User: How does a nanobody grip a surface of helices and loops where greasy side chains lie among charged ones and exposed backbone? The target is the putative HAD-hydrolase yfnB from Lachnospiraceae.

Target: MCQLYQTSLGEDCTPIHDALRVCSILHERGYKVSIITNGRSTTQHSRLSHSELTPMISDLFISEELGCQKPKKEFFDAVFSKLQISVSKALVIGDSLTSDIIGGIQYGIDTCWFNPNGSDNTMSQAPTYEIKQLSELLSIL

Starting nanobody: QVQLVESGGGLVQAGGSLRLSCAASGFTVIDRNMAWYRQAPGKEREWVAAILEGNGYTKYADSVKGRFTISRDNAKNTVYLQMNSLKPEDTAVYYCYVLIDSIYWGQGTQVTVSA

In silico complex, binder last:
């Protein structure tokens, strides 16, 4: 069982149709999609309750509810304790180098940097993958 | 062609129960994540419950946990929403949802909960 982790990918401005299509195909391939976020519990539950992506999301992991946040090890400990999968079966996908990508690298999870604007990587470590469009996940996974 | 047909809505007093049905055709319900959404007058459509493809794990919005149960009957290709302990704030049009090549919604069924 493979699981994908995605943080807030510009929820207000990202093409929702592309995200829905990619998630649908990944589900047909046997992937589960979960959300990890450093947001507040009430805000993130409200945003998800209004999103057409909600039925595609297996789990929601919120730092405020867990009592720790990305990129700290404790955050990912809590996530993997709930998911009960090996780290090698997971991919962290996110746009934040300082929370998503460095957190994944430090925990030993494969990482995919969502970089639609072509920003430079300012870290000394490189993500496992870099994509500019969500549809590129279909070539990786 | 994909079609979702909801039924089972109606008028009920607070504390009462209703069971909604979503009869599906053009796809098999076990193969897709299925969900219920609702929309009250003047408000945005919001997610209520989901049942995931395959093993049938269920998920619920916090506002309905413990009161609502989503289920499916694979032989009848139908998804259900059992709604117990209904409150006036549950008053809404309830929609069945599936994502295949695009999102498909049913026509909706009205649930009205009187005080």
């Amino acid at each position: 069982m493979c699981q994908l982790y995605q943080t807030s990918l510009g929820e207000d401005c990202t093409p929702i149709h592309d995200a829905l299509r990619v998630c649908s195909i990944l589900h047909e391939r046997g992937y589960k999609v979960s959300i990890i976020t450093n947001g507040r519990s009430t805000t993130q539950h409200s945003r998800l309750s209004h999103s057409e992506l909600t039925p595609m999301i297996s789990d929601l992991f919120i730092s405020e509810e867990l009592g720790c946040q990305k990129p700290k090890k404790e955050f990912f400990d809590a996530v993997f304790s709930k998911l009960q999968i090996s780290v090698s079966k997971a991919l962290v996908i996110g746009d934040s180098l300082t929370s998503d990508i460095i957190g994944g690298i430090q925990y030993g999870i494969d990482t995919c940097w969502f970089n639609p604007n072509g920003s430079d990587n300012t870290m000394s470590q490189a993500p496992t993958y870099e994509i500019k469009q969500l549809s590129e996940l279909l070539s990786i996974l | 062609q994909v079609q979702l047909v909801e039924s089972g809505g109606g008028l009920v007093q607070a504390g009462g129960s209703l069971r909604l049905s979503c009869a599906a055709s053009g796809f098999t319900v076990i193969d897709r994540n299925m969900a219920w959404y609702r929309q009250a007058p003047g408000k945005e459509r919001e997610w209520v419950a989901a049942i995931l493809e395959g093993n049938g794990y269920t998920k619920y919005a916090d506002s309905v946990k413990g009161r609502f149960t989503i289920s499916r009957d694979n032989a009848k290709n139908t998804v259900y929403l059992q709604m117990n302990s209904l409150k006036p704030e549950d008053t809404a049009v309830y929609y069945c949802y599936v994502l295949i090549d695009s999102i498909y919604w049913g026509q909706g069924t009205q649930v009205t909960v009187s005080a």

Reply: It has to cover nonpolar groups while supplying partners for the polar ones it takes out of water. The structures and effects discussed here are computed predictions, plausible but untested. Numbering is sequential along each chain, not an antibody scheme.

Initially, binder N33, A35, Y37, A50 and Y97 surround target P55, while CDR3 meets the helix bearing target L20 and S24. Each round mutates the template, the best binder so far.

User: Judge Y97->R + I103->P: does binding drop?

Reply: Yes, predicted binding drops, so the template stays. In CDR3, Y97 hydrogen-bonds to the backbone of target E52 and touches P55, while I103 meets target L20 and E52. The variant cannot be placed reliably, and either mutation could be responsible.

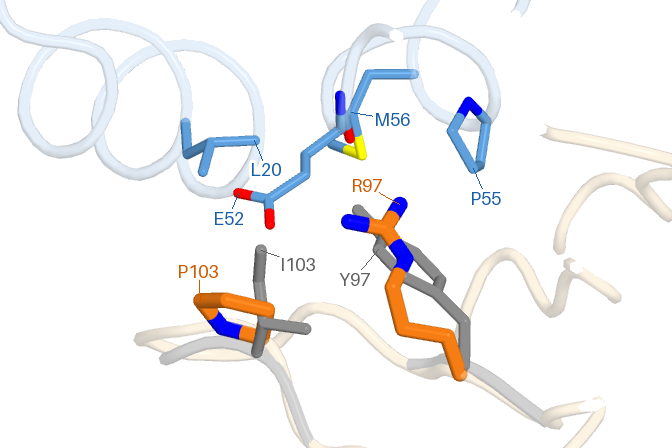
Y97->R + I103->P overlaid on the template near target L20, E52 and P55, with old side chains gray, new ones orange and target residues blue. Throughout, dashed lines are the polar contacts of just the one model drawn; the text goes by what most predictions agree on, which may be fewer bonds.

User: Does L99->Y make a weaker binder?

Reply: No, a much stronger one is predicted, and it becomes the template. This CDR3 leucine lies against target L20, S24 and M56. Tyrosine keeps those contacts and reaches R21, probably because its broad ring covers more of the helix. Elsewhere, binder K59 gains packing against target I57, and binder I100 loses its backbone hydrogen bond to target S24.

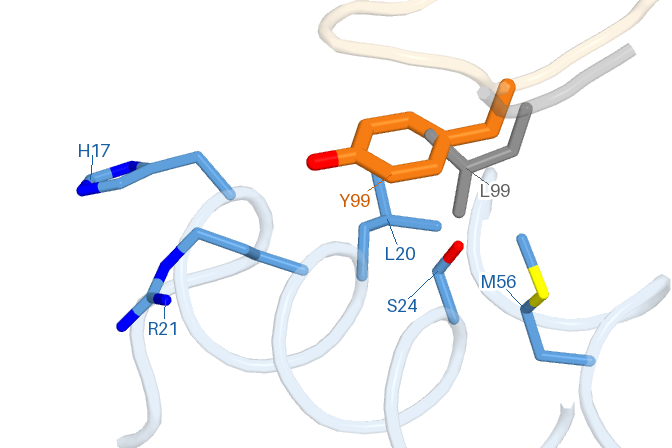
L99->Y beside target L20, R21, S24 and M56.

User: Say whether I103->S hurts or helps.

Reply: It hurts predicted binding badly, leaving no dependable placement. Small, polar serine probably cannot replace isoleucine's cover over target L20 and E52.

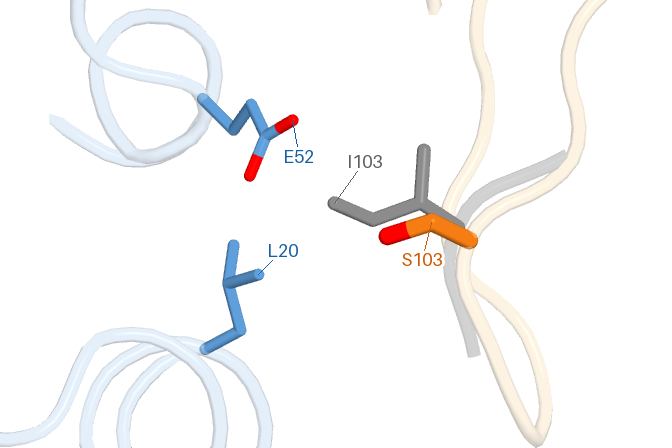
I103->S overlaid near target L20 and E52.

User: With L52->R + I103->S, does binding fall?

Reply: Yes, modelled binding falls steeply. CDR2's L52 only grazes target P55 and S58, and where arginine would sit is uncertain. I103->S is already damaging alone, so this says little about arginine.

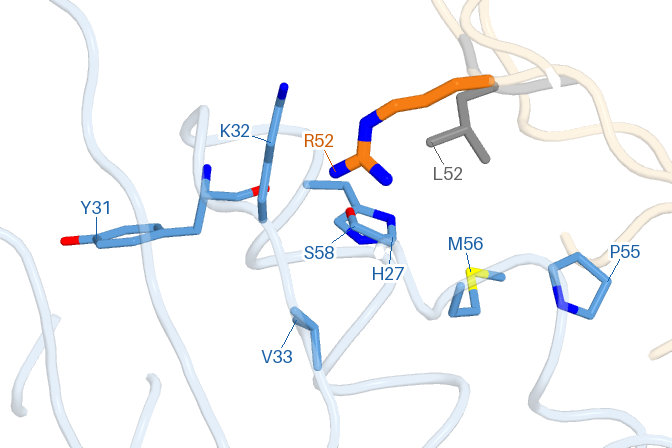
L52->R overlaid near target H27, P55 and S58.

User: Does E53->R + Y99->A weaken the binder?

Reply: Yes, it is predicted to be far weaker, with no settled arrangement. Alanine removes the ring spanning target L20, R21, S24 and M56, while arginine reverses a CDR2 charge just within reach of target H27 and E28. Their effects cannot be separated.

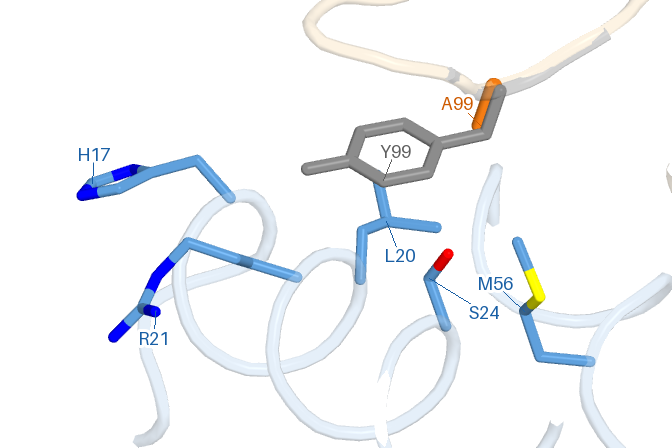
Y99->A overlaid near target L20, R21, S24 and M56.

User: Does Y99->K + I103->D help or hurt?

Reply: It hurts computed binding severely. Both original side chains rest on target L20. The new contacts are unknown, but charges plausibly suit that leucine poorly, and target R21 and E52 could repel lysine and aspartate respectively.

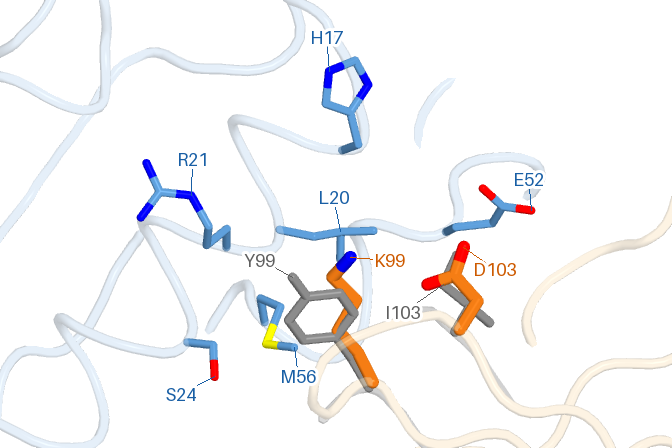
Y99->K + I103->D overlaid near target L20, R21 and E52.

User: Judge T58->A: does binding decline?

Reply: Yes, predicted binding declines sharply. Binder T58, in CDR2, has no consistent contact with the target, so the contacts do not explain this.

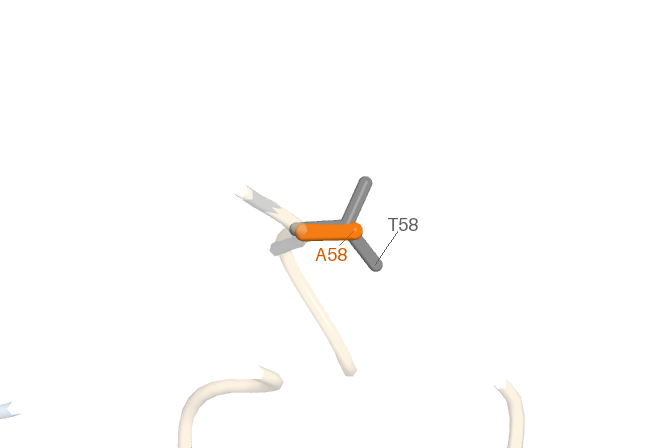
T58->A overlaid on the template, with no target residue close enough to draw.

User: Is the binder weaker with I103->Y?

Reply: Yes, it is expected to be much weaker, and its position is uncertain. Since serine also fares badly, the spot against target L20 and E52 may need a medium-sized, nonpolar side chain.

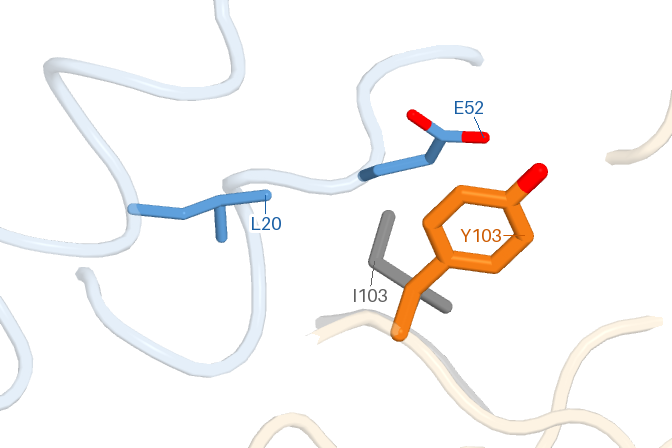
I103->Y overlaid near target L20 and E52.

User: Say whether A35->F + Y57->G helps or hurts.

Reply: It hurts greatly in the prediction, which gives no clear complex. CDR1's A35 sits against target P55, where phenylalanine may not fit. CDR2's Y57 only brushes target S58 and D59, but glycine could loosen its loop. Either might account for the loss.

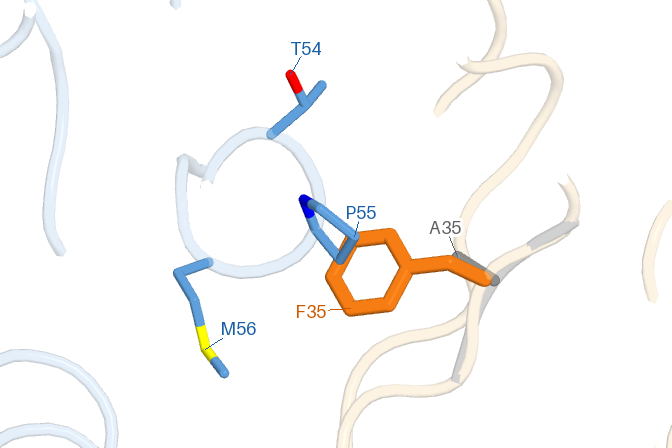
A35->F overlaid near target T54, P55 and M56.

User: Does binding drop with N33->D + Y99->N?

Reply: Yes, modelled binding plunges, with no trustworthy placement. In the template, CDR1's N33 hydrogen-bonds to target H27 and the backbone of P55. The pair removes both that donor and the ring covering target L20 and R21, so neither takes sole blame.

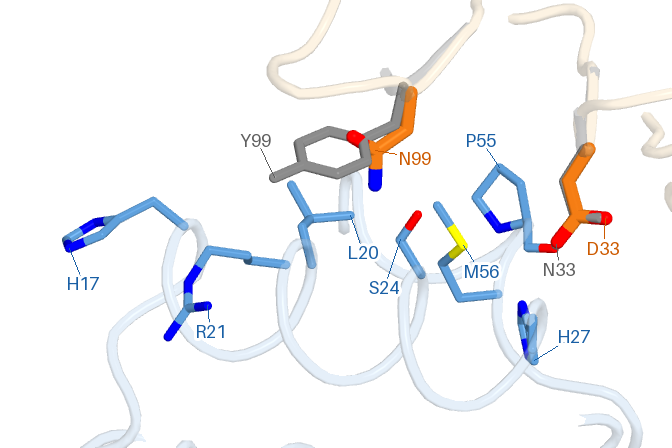
N33->D + Y99->N overlaid near target L20, R21, H27 and P55.

User: Does N33->D alone make a weaker binder?

Reply: Yes, a far weaker one is predicted. Aspartate has nearly asparagine's shape but cannot donate a hydrogen bond. Its position is unresolved, though it would probably set a negative charge against the backbone oxygen of target P55.

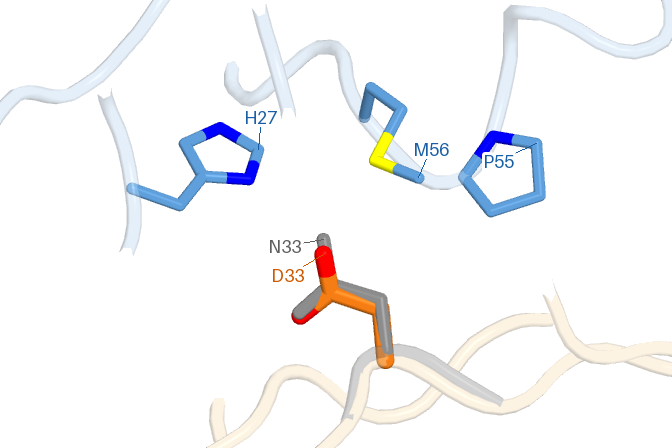
N33->D overlaid near target H27, P55 and M56.

User: Is Y57->G + Y99->L harmful or helpful?

Reply: Very harmful to predicted binding. Restoring leucine presumably surrenders the reach to target R21. Yet the starting design docks with leucine and this variant finds no convincing fit, so losing binder Y57 beside target S58 may matter too.

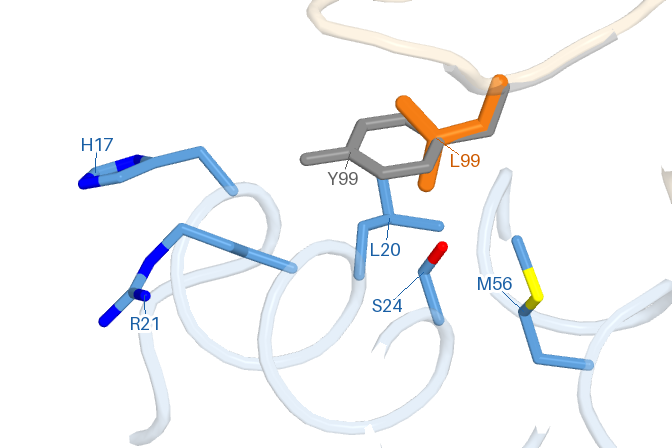
Y99->L overlaid near target L20, R21, S24 and M56.

User: Judge A50->Y + Y97->S: does binding fall?

Reply: Yes, computed binding falls a long way. Binder A50, in CDR2, and Y97 both touch target P55. The new tyrosine may crowd that proline, while serine is probably too short to bond to the backbone of target E52. Without a reliable structure, both remain guesses.

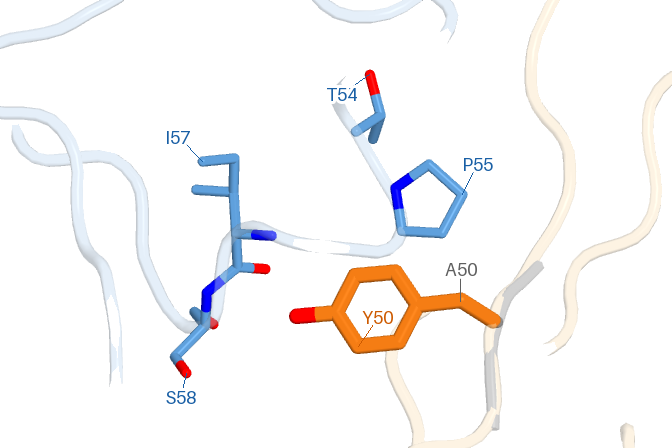
A50->Y overlaid near target T54, P55, I57 and S58.

User: Does N33->T + L52->F weaken binding?

Reply: No, predicted binding strengthens, and both mutations enter the template. Threonine trades the hydrogen bonds to target H27 and P55 for packing against P55. Phenylalanine settles onto target S58, which leucine only skims, and framework W47 gains contact with target P55. Closer packing may outweigh the lost bonds, but neither mutation is tested alone.

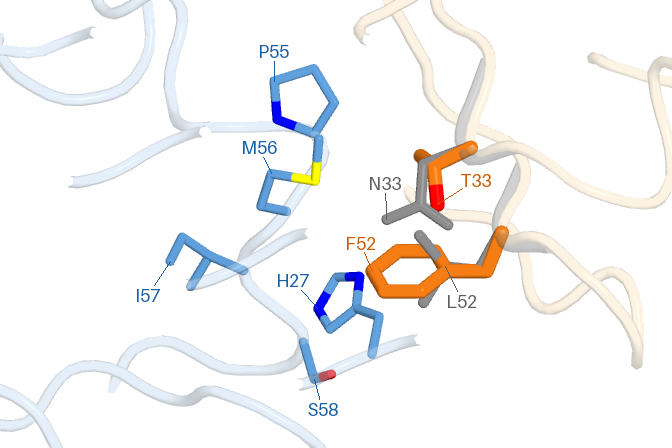
N33->T + L52->F beside target H27, P55 and S58.

User: Say whether T33->N + E53->M hurts or helps.

Reply: It helps modelled binding, and this becomes the template. Asparagine regains its bond to the backbone of target P55. Methionine lies against target H27 and E28, which glutamate hardly meets, perhaps because E28 repels it. Binder F52 now reaches target H27 and I57, and binder Y57 hydrogen-bonds to the backbone of target S58, though binder W47 leaves target P55. The credit belongs to the pair.

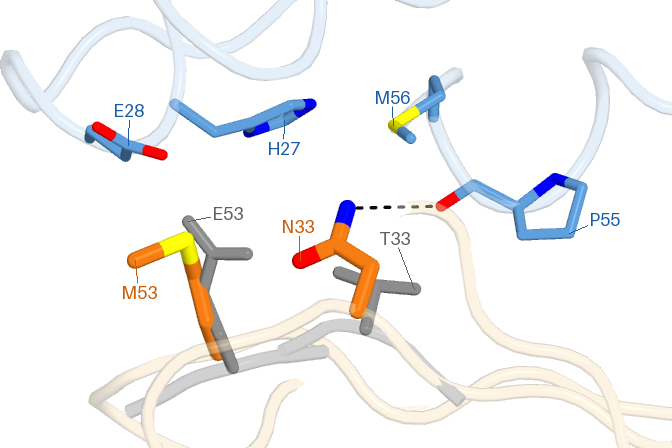
T33->N + E53->M beside target H27, E28 and P55.

User: With Y99->I, does binding drop?

Reply: Yes, a large drop is predicted, with no assured placement. Isoleucine is greasy but shorter and branched near the backbone, so it probably cannot span target L20, R21, S24 and M56 as the ring does.

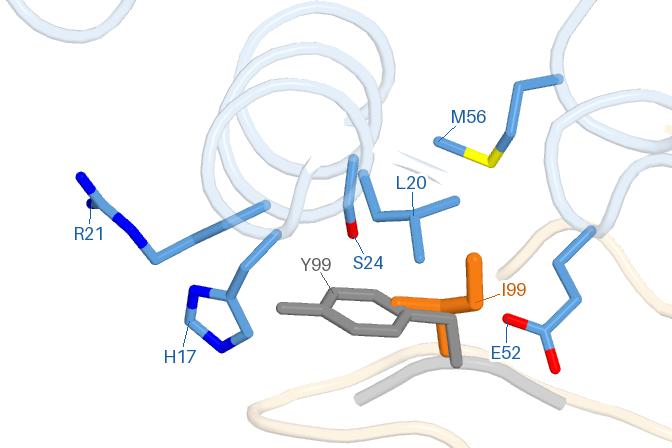
Y99->I beside target L20, R21, S24 and M56.

User: Does N33->R + K59->L make a weaker binder?

Reply: Yes, a much weaker one is expected, and its contacts are uncertain. CDR2's K59 hydrogen-bonds to the backbone of target T54 and I57 and lies along I57 and S58. Leucine cannot make those bonds, and arginine may be too long for asparagine's place beside target P55. Either could be the cause.

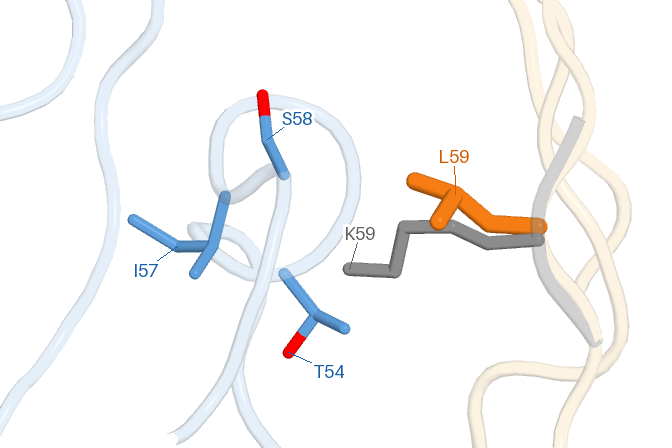
K59->L overlaid near target T54, I57 and S58.

User: Which design comes out best?

Reply: The one carrying L52->F + E53->M + L99->Y, which is predicted to bind far better than the start.

Final nanobody: QVQLVESGGGLVQAGGSLRLSCAASGFTVIDRNMAWYRQAPGKEREWVAAIFMGNGYTKYADSVKGRFTISRDNAKNTVYLQMNSLKPEDTAVYYCYVYIDSIYWGQGTQVTVSA

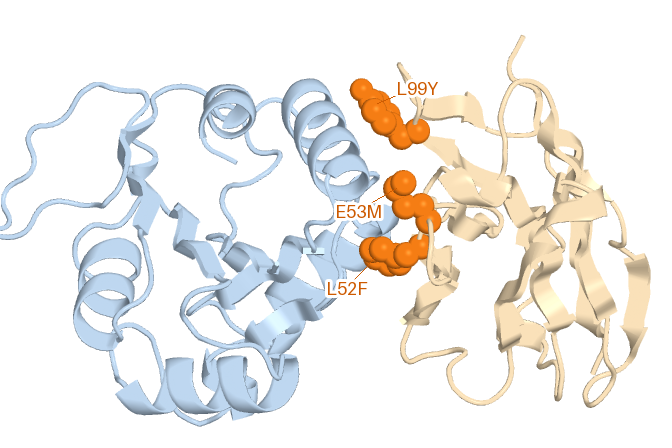
The final complex, with the target pale blue, the binder pale orange and side chains that differ from the start as orange spheres.

User: What does this target want from a binder?

Reply: The predictions favor a snug enclosure for target P55, built from small binder residues A35 and A50 and the rings of Y37 and Y97. Around it, binder N33, Y37, Y57, K59 and Y97 offer side-chain hydrogen bonds to the target's backbone. Binder W47 bonds backbone to backbone with target S49, and binder R32 forms a salt bridge with target E28, though neither is varied.

On the helix around target L20, they favor tyrosine at binder position 99, the clearest single gain, and isoleucine at 103. Near target H27, they favor phenylalanine at binder 52 and uncharged methionine at 53, each supported only as part of a pair.

They disfavor aspartate at binder 33, aliphatic replacements at 99, serine or tyrosine at 103, and alanine at 58, despite that position's lack of steady contact. Less certainly, they argue against adding bulk beside target P55 or removing the donors that meet the target's backbone.